Target, a DUF4440 domain-containing protein from Rhodobacterales: MTTEDTLWATEELFWTQGADSARAMTAKGAVFVFPYPVGILQGDRIWREDLVAQRWRSVEFSERCDSRERNIAVLAYRASALREGEPGYEAYCTSSYLNDDGTWLRIMHQQTPLTGSHPS

Starting nanobody (VHH): QVQLVESGGGLVQAGGSLRLSCAASGSISIILIMGWYRQAPGKQREVVATSTYLGRTKYADSVKGRFTISRDNDKNTVDLQMNNLKPEDTADYYCRAEVLLPGKPLKAYWGQGTQVTVSS

Predicted starting complex, target first:
Amino acid sequence: MTTEDTLWATEELFWTQGADSARAMTAKGAVFVFPYPVGILQGDRIWREDLVAQRWRSVEFSERCDSRERNIAVLAYRASALREGEPGYEAYCTSSYLNDDGTWLRIMHQQTPLTGSHPS
Amino acid sequence: QVQLVESGGGLVQAGGSLRLSCAASGSISIILIMGWYRQAPGKQREVVATSTYLGRTKYADSVKGRFTISRDNDKNTVDLQMNNLKPEDTADYYCRAEVLLPGKPLKAYWGQGTQVTVSS
Repeated sequence: MTTEDTLWATEELFWTQGADSARAMTAKGAVFVFPYPVGILQGDRIWREDLVAQRWRSVEFSERCDSRERNIAVLAYRASALREGEPGYEAYCTSSYLNDDGTWLRIMHQQTPLTGSHPS
Repeated sequence: QVQLVESGGGLVQAGGSLRLSCAASGSISIILIMGWYRQAPGKQREVVATSTYLGRTKYADSVKGRFTISRDNDKNTVDLQMNNLKPEDTADYYCRAEVLLPGKPLKAYWGQGTQVTVSS
């Protein structure tokens, strides 16, 4: 089992499991960039109940790419996610992880929706 | 703490089948990855098959098509169905799990091992 396999498994759970497990694998000062209108969140604001209440029922990752430089690892992927009562969501995503004393923690996450055209 | 217990090893003739089982116990929040490794006499321990929490599996090339891993997240068990066994499959087989305990970093645990001997 490689470090990359562990991080990919962690990333899948990030989408589908409750906030407690995701928070446990995320650095306290992490920065997330979500599509408008949520925008940029840092630290405890990532885990606000109104933002984490919506759970994805399933996610599939394609076009996977990972890169590792010493104690930093970056995952990039296309996410296809579903949840009850909504159309499917497609996005190009990245997550960066830092190894701190043998423990990998997510320090950055960003989503860029593929279907971001709006009649606005 | 976490304890992994393997069962199902034994002696079998070439072409035969065995089913290994591993159960994880403890105050576990999530098991990220569970899988089977093996170590033949005089060789390095190698991965045989792994399964993520969401059911994504990987197999060593030498066992693809002959071995099937299956996982039960409710029981925290992982099984390895080994078909068409060959003498080169003779090894000690070890269960490994990457486990998230409440309030603890992700950590890997190993079982004590179960012997598989395939006679020609």

The site on the target was mostly helical, with acidic D5 and E12, small T6, A9 and T10, and a largely nonpolar patch of L13, S21, A24 and M25. Target loops supplied M1, Q17 and R64. Residues are numbered sequentially along each chain, not by an antibody scheme. All structures and binding outcomes here were predicted by computer, not measured.

## Variant 1: I30A+L54G

With I30A+L54G, the modelled interaction got weaker than in the starting design. Binder I30, in CDR1, had rested against target L13 and Q17, and binder L54, in CDR2, against target E12. The variant could not be placed reliably on the target. Both mutations removed nonpolar surface, and this pair alone could not show which was responsible.

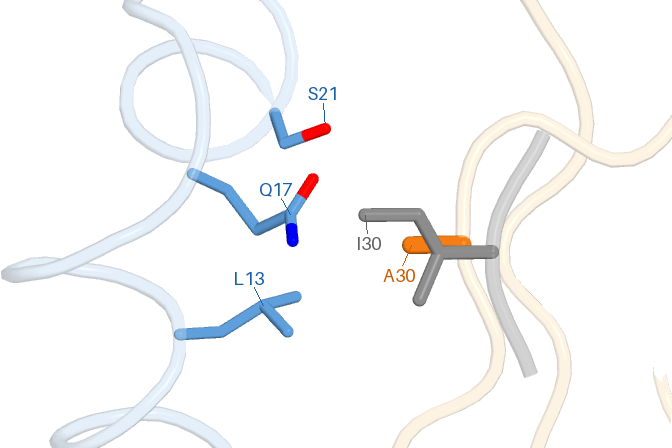
Binder I30A near target L13, Q17 and S21, with the old side chain gray, the new one orange and target residues blue. The close-ups each come from a single predicted structure, whose polar contacts are dashed; the text follows the consensus of the predictions, so the two can differ.

## Variant 2: I33N

I33N was predicted to diminish binding sharply. In CDR1, the isoleucine had touched target M1 and A9, whose side chains offer an amide little hydrogen bonding. No dependable complex emerged, but a polar group probably fitted this nonpolar spot poorly.

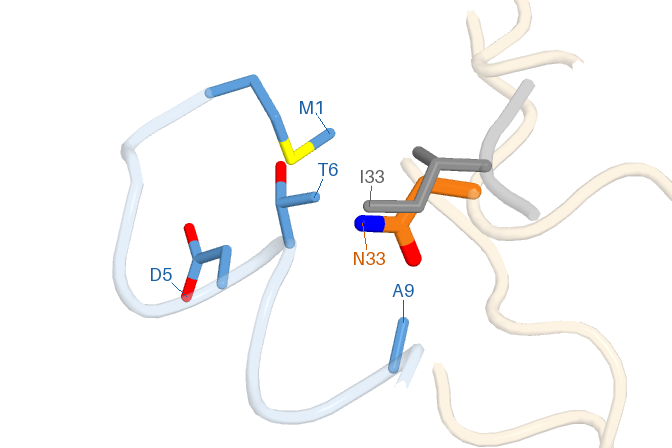
Binder I33N beside target M1, D5, T6 and A9.

## Variant 3: L106G

L106G made the nanobody much less likely to bind, by the model. This CDR3 leucine had lain against target M25, and the variant's placement was uncertain. Glycine presumably gave up that hydrophobic contact and may also have loosened the loop.

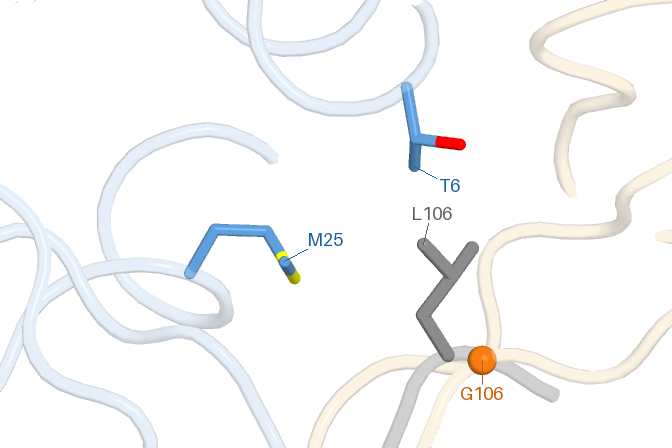
Binder L106G with target T6 and M25.

## Variant 4: L32D

The modelled interaction became far weaker with L32D. The CDR1 leucine had sat among target T6, A9, T10 and L13. The variant had no trustworthy bound structure, but stripping water from a charged carboxylate among these uncharged residues would likely be costly.

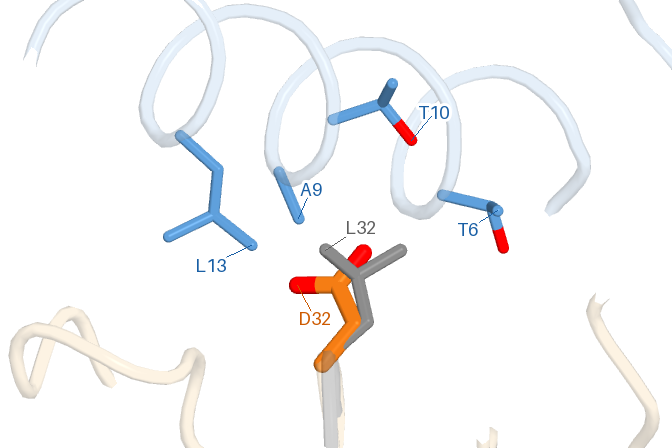
Binder L32D, laid onto the earlier design's pose, with target T6, A9, T10 and L13.

## Variant 5: R56E

R56E greatly diminished predicted binding. The CDR2 arginine had formed salt bridges with target E12 and E60, despite lying near the positive target R64. Reversing the charge plausibly turned those bridges into repulsion, although the new geometry remained unresolved.

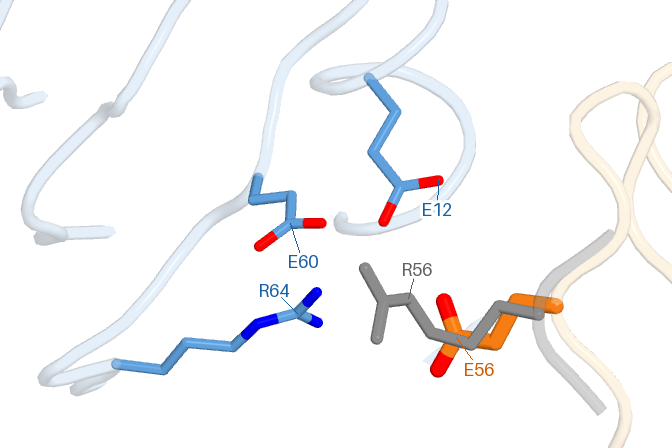
Binder R56E with target E12, E60 and R64.

## Variant 6: L32M

By the model, L32M left binding far less likely. Methionine kept a hydrophobic side chain where leucine had met target T6, A9, T10 and L13, yet gave no convincing complex. Hydrophobicity alone was apparently insufficient, and the longer, unbranched chain may have fitted badly against the helix.

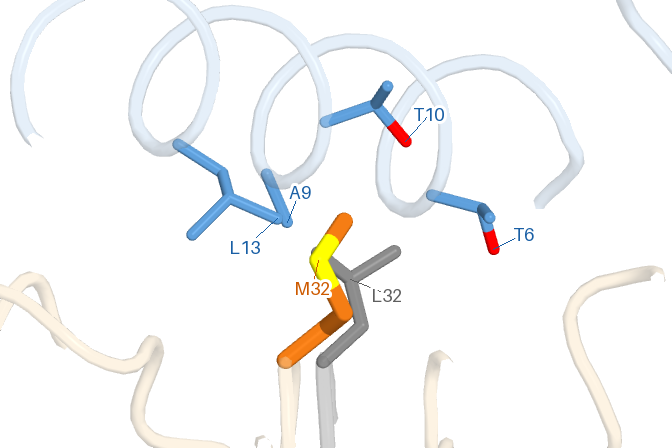
Binder L32M among target T6, A9, T10 and L13.

## Variant 7: L100P

L100P weakened the modelled interaction. In CDR3, the leucine had covered target S21 and A24; where proline would sit was unclear. Its short ring probably reached less of that surface, and its restricted backbone may have reshaped the loop.

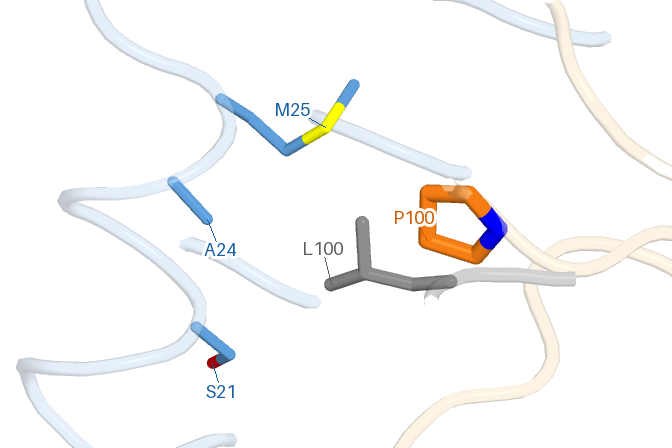
Binder L100P near target S21, A24 and M25.

## Variant 8: R56P

Predicted binding fell steeply with R56P. Proline could not replace arginine's salt bridges to target E12 and E60, and it might also have distorted CDR2. Without a reliable complex, these effects could not be separated. The starting nanobody remained the best design so far.

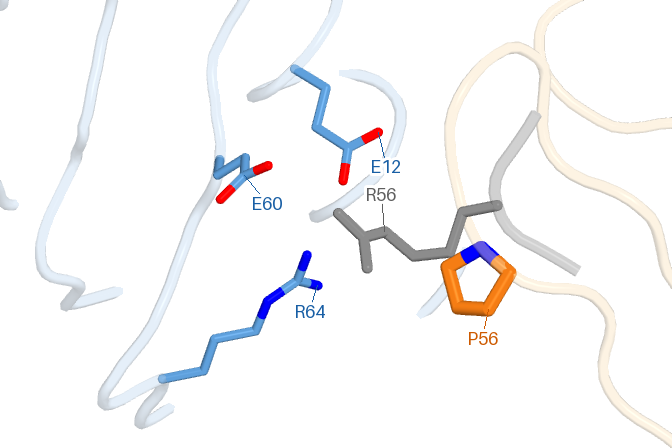
Binder R56P beside target E12, E60 and R64.

## Variant 9: L54G

L54G alone was predicted to boost binding, and it was carried forward. The leucine had leaned on target E12, whereas glycine made no persistent target contact. Removing a greasy group from beside a carboxylate may have helped, as may glycine's backbone freedom, but the contacts did not settle the cause. The result pointed to I30A as the harmful mutation in variant 1.

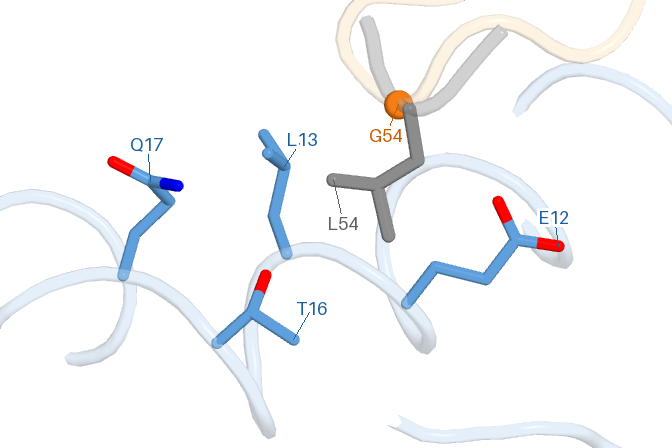
Binder L54G with target E12, L13, T16 and Q17.

## Variant 10: L32R+T52S

Adding L32R+T52S to the L54G design made the modelled interaction much weaker. Binder L32 had contacted target T6, A9, T10 and L13, while binder T52, in CDR2, had touched target A9. No credible arrangement was found for the variant. A long, charged arginine could have crowded the helix, and serine lacked threonine's methyl group, but neither mutation was tested alone.

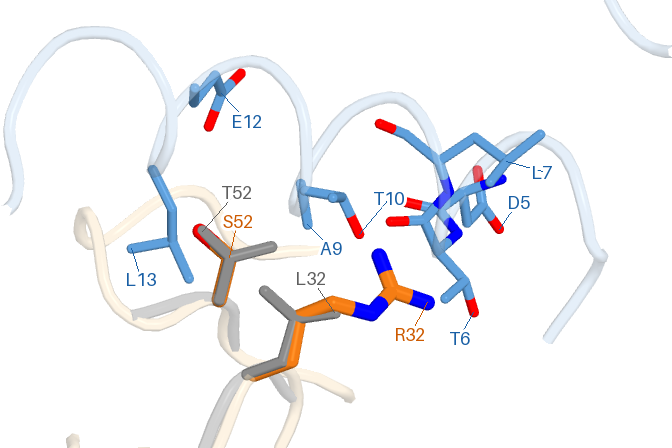
Binder L32R+T52S, laid onto the earlier design's pose, with target residues including T6, A9, T10 and L13.

## Variant 11: I33Y+L106M

I33Y+L106M was far less likely to bind than the best design so far, by the model. In that design, binder I33 met target T6 and A9, and binder L106 met target M25. The new contacts could not be assigned with confidence. Tyrosine may have been too bulky, or methionine a poorer match in shape, and their shares of the loss stayed unknown.

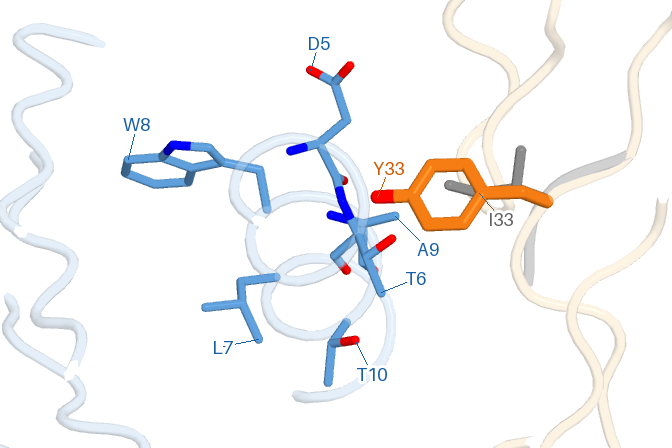
Binder I33Y, laid onto the earlier design's pose, with target D5 through T10.

## Variant 12: L100M+L106E

L100M+L106E was predicted to diminish binding severely. The two CDR3 leucines had covered target S21 and A24 (binder L100) and target M25 (binder L106), and the variant found no well-defined position. A charge facing the target's methionine was a plausible cause, though L100M could also have contributed.

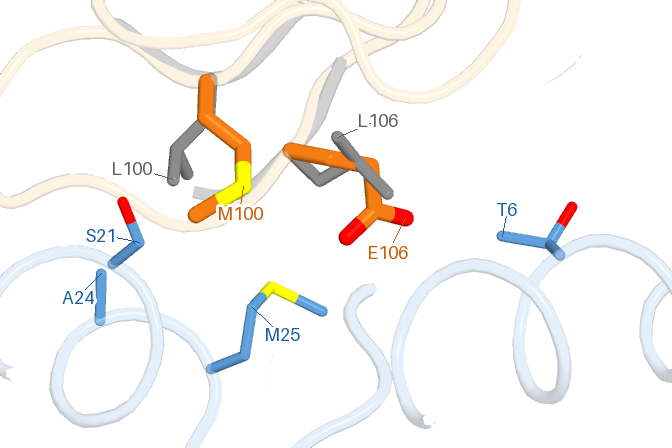
Binder L100M+L106E with target T6, S21, A24 and M25.

## Variant 13: T50F+L100F

With T50F+L100F, the modelled interaction got stronger. In CDR2, binder T50 had touched only target M1, while F50 reached target D5 as well. In CDR3, binder F100 kept leucine's contact with target A24 and exchanged target S21 for L13 and M25. Elsewhere, binder L32 lost contact with target T6.

The larger rings probably covered more surface, with F100 spanning hydrophobic residues of the target, but the gain could be credited only to the pair. The best design so far became T50F+L54G+L100F.

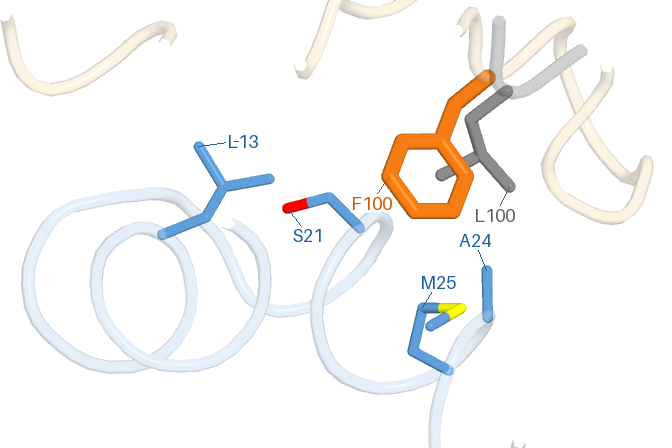
Binder L100F among target L13, S21, A24 and M25.

## Variant 14: R56D

R56D diminished predicted binding and was not kept. In the best design so far, the arginine formed a salt bridge with target E12 while lying against the like-charged target R64. Aspartate inverted this, pairing with R64 but sitting near the negative E12. Together with R56E and R56P, this suggested that a long, positive side chain reaching target E12 was worth more than a bridge to target R64.

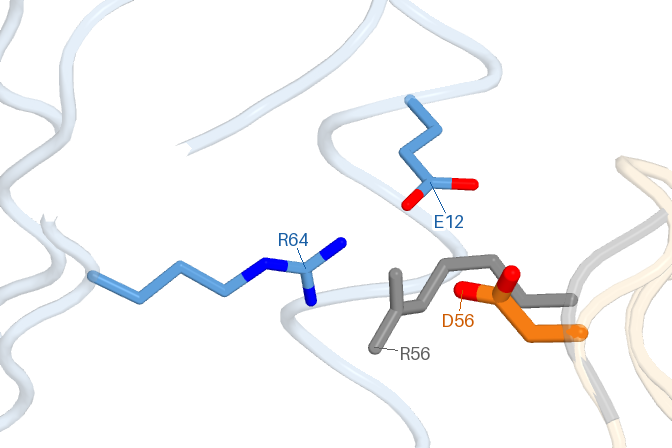
Binder R56D with target E12 and R64.

## Variant 15: I30F

The model rated I30F less likely to bind. Phenylalanine kept isoleucine's contact with target L13 and added target S21, which binder F100 now touched too. However, binder Y53 lost its contact with target Q17. The ring may have disturbed its neighbours enough to outweigh the added surface, and isoleucine stayed.

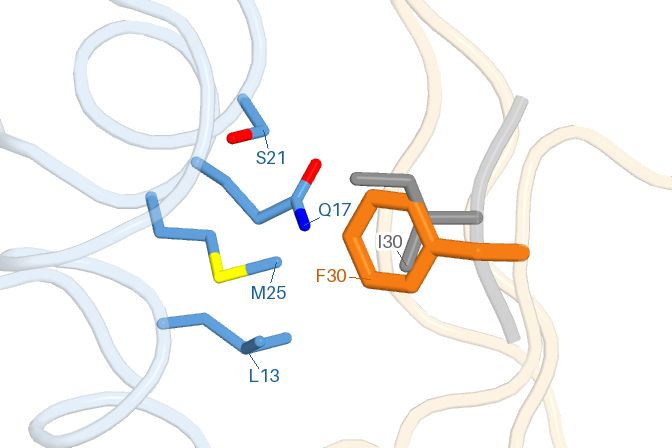
Binder I30F near target L13, Q17, S21 and M25.

## Variant 16: T52N

T52N left predicted binding essentially unchanged. Threonine's contact with target A9 gave way to a hydrogen bond from asparagine to target E12, and binder I33 no longer touched target T6. The new bond seemed only to offset the lost packing, and the mutation was not carried forward.

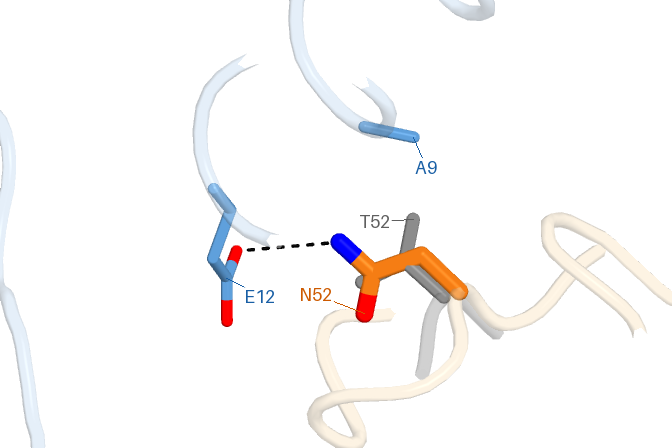
Binder T52N beside target A9 and E12.

## Variant 17: L32N

L32N made the modelled interaction far stronger, and it was kept. Leucine had rested on target A9, T10 and L13. Asparagine still lay against A9 and L13, but it also made hydrogen bonds to the backbone of target T6 and T10 and to the T10 side chain. Nearby, binder I33 traded target T6 for D5, and binder F100 gained target S21.

Asparagine is compact and branches at the same carbon as leucine, so it probably fitted the same space while satisfying polar groups on the helix. Aspartate has a similar shape but is charged and lacks the amide's hydrogen bond donor, which could explain the opposite result with L32D. That mutation was made in the starting design, however, so the comparison was not exact.

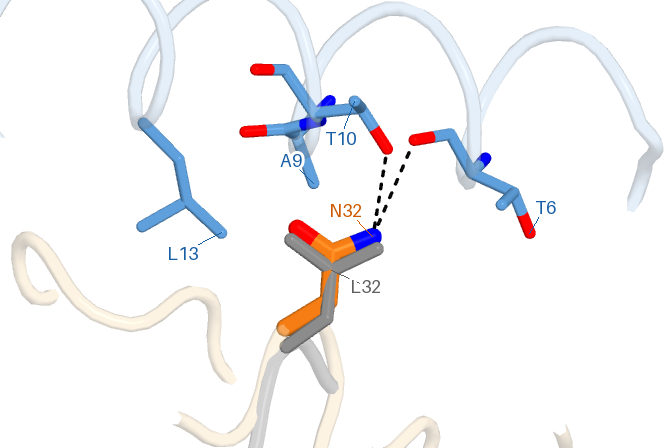
Binder L32N with target T6, A9, T10 and L13.

## The overall best design

The best design carried L32N+T50F+L54G+L100F. By the model, it was far more likely to bind than the starting nanobody, and its interface was predicted with confidence.

Final sequence: QVQLVESGGGLVQAGGSLRLSCAASGSISIINIMGWYRQAPGKQREVVAFSTYGGRTKYADSVKGRFTISRDNDKNTVDLQMNNLKPEDTADYYCRAEVFLPGKPLKAYWGQGTQVTVSS

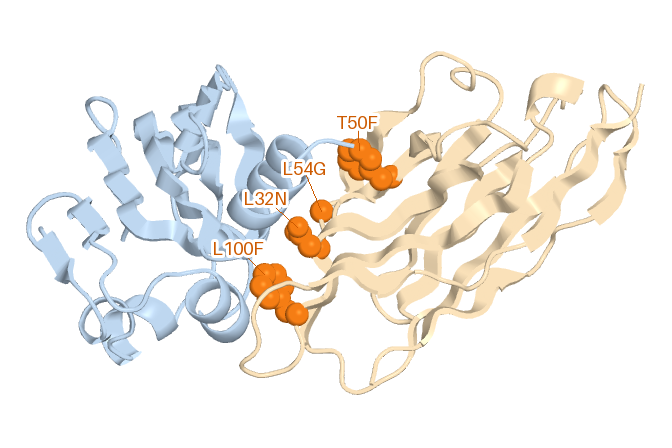
The whole final complex, with the target pale blue, the binder pale orange and the side chains that differ from the start as orange spheres.

## What this target wants from a binder

In CDR1, the predictions favored a compact, neutral amide at binder position 32, hydrogen bonded to target T6 and T10. They favored isoleucine on either side, with binder I30 against target L13 and Q17, and binder I33 against target M1, D5 and A9.

Hydrophobic residues carried much of the remaining modelled interface. Phenylalanines at binder positions 50 and 100 were favored as a pair, the first over target M1 and D5 and the second over target L13, S21, A24 and M25, with binder L106 also on M25. Glycine was preferred to leucine at binder position 54, and arginine was preferred at 56, opposite target E12. Binder position 52 accepted threonine or asparagine. Binder Y53 on target L13 and Q17, the salt bridge from binder K58 to target D5, and the hydrogen bond from binder E98 to target T6 appeared in both the starting and final designs, but their importance was untested.

On the binder, the predictions argued against aspartate or methionine at 32, asparagine at 33, an acidic residue at 56, proline at 56 or 100, glycine at 106, and phenylalanine or, by inference, alanine at 30. L32R, I33Y and L106E were also suspect, although each was seen only alongside another mutation.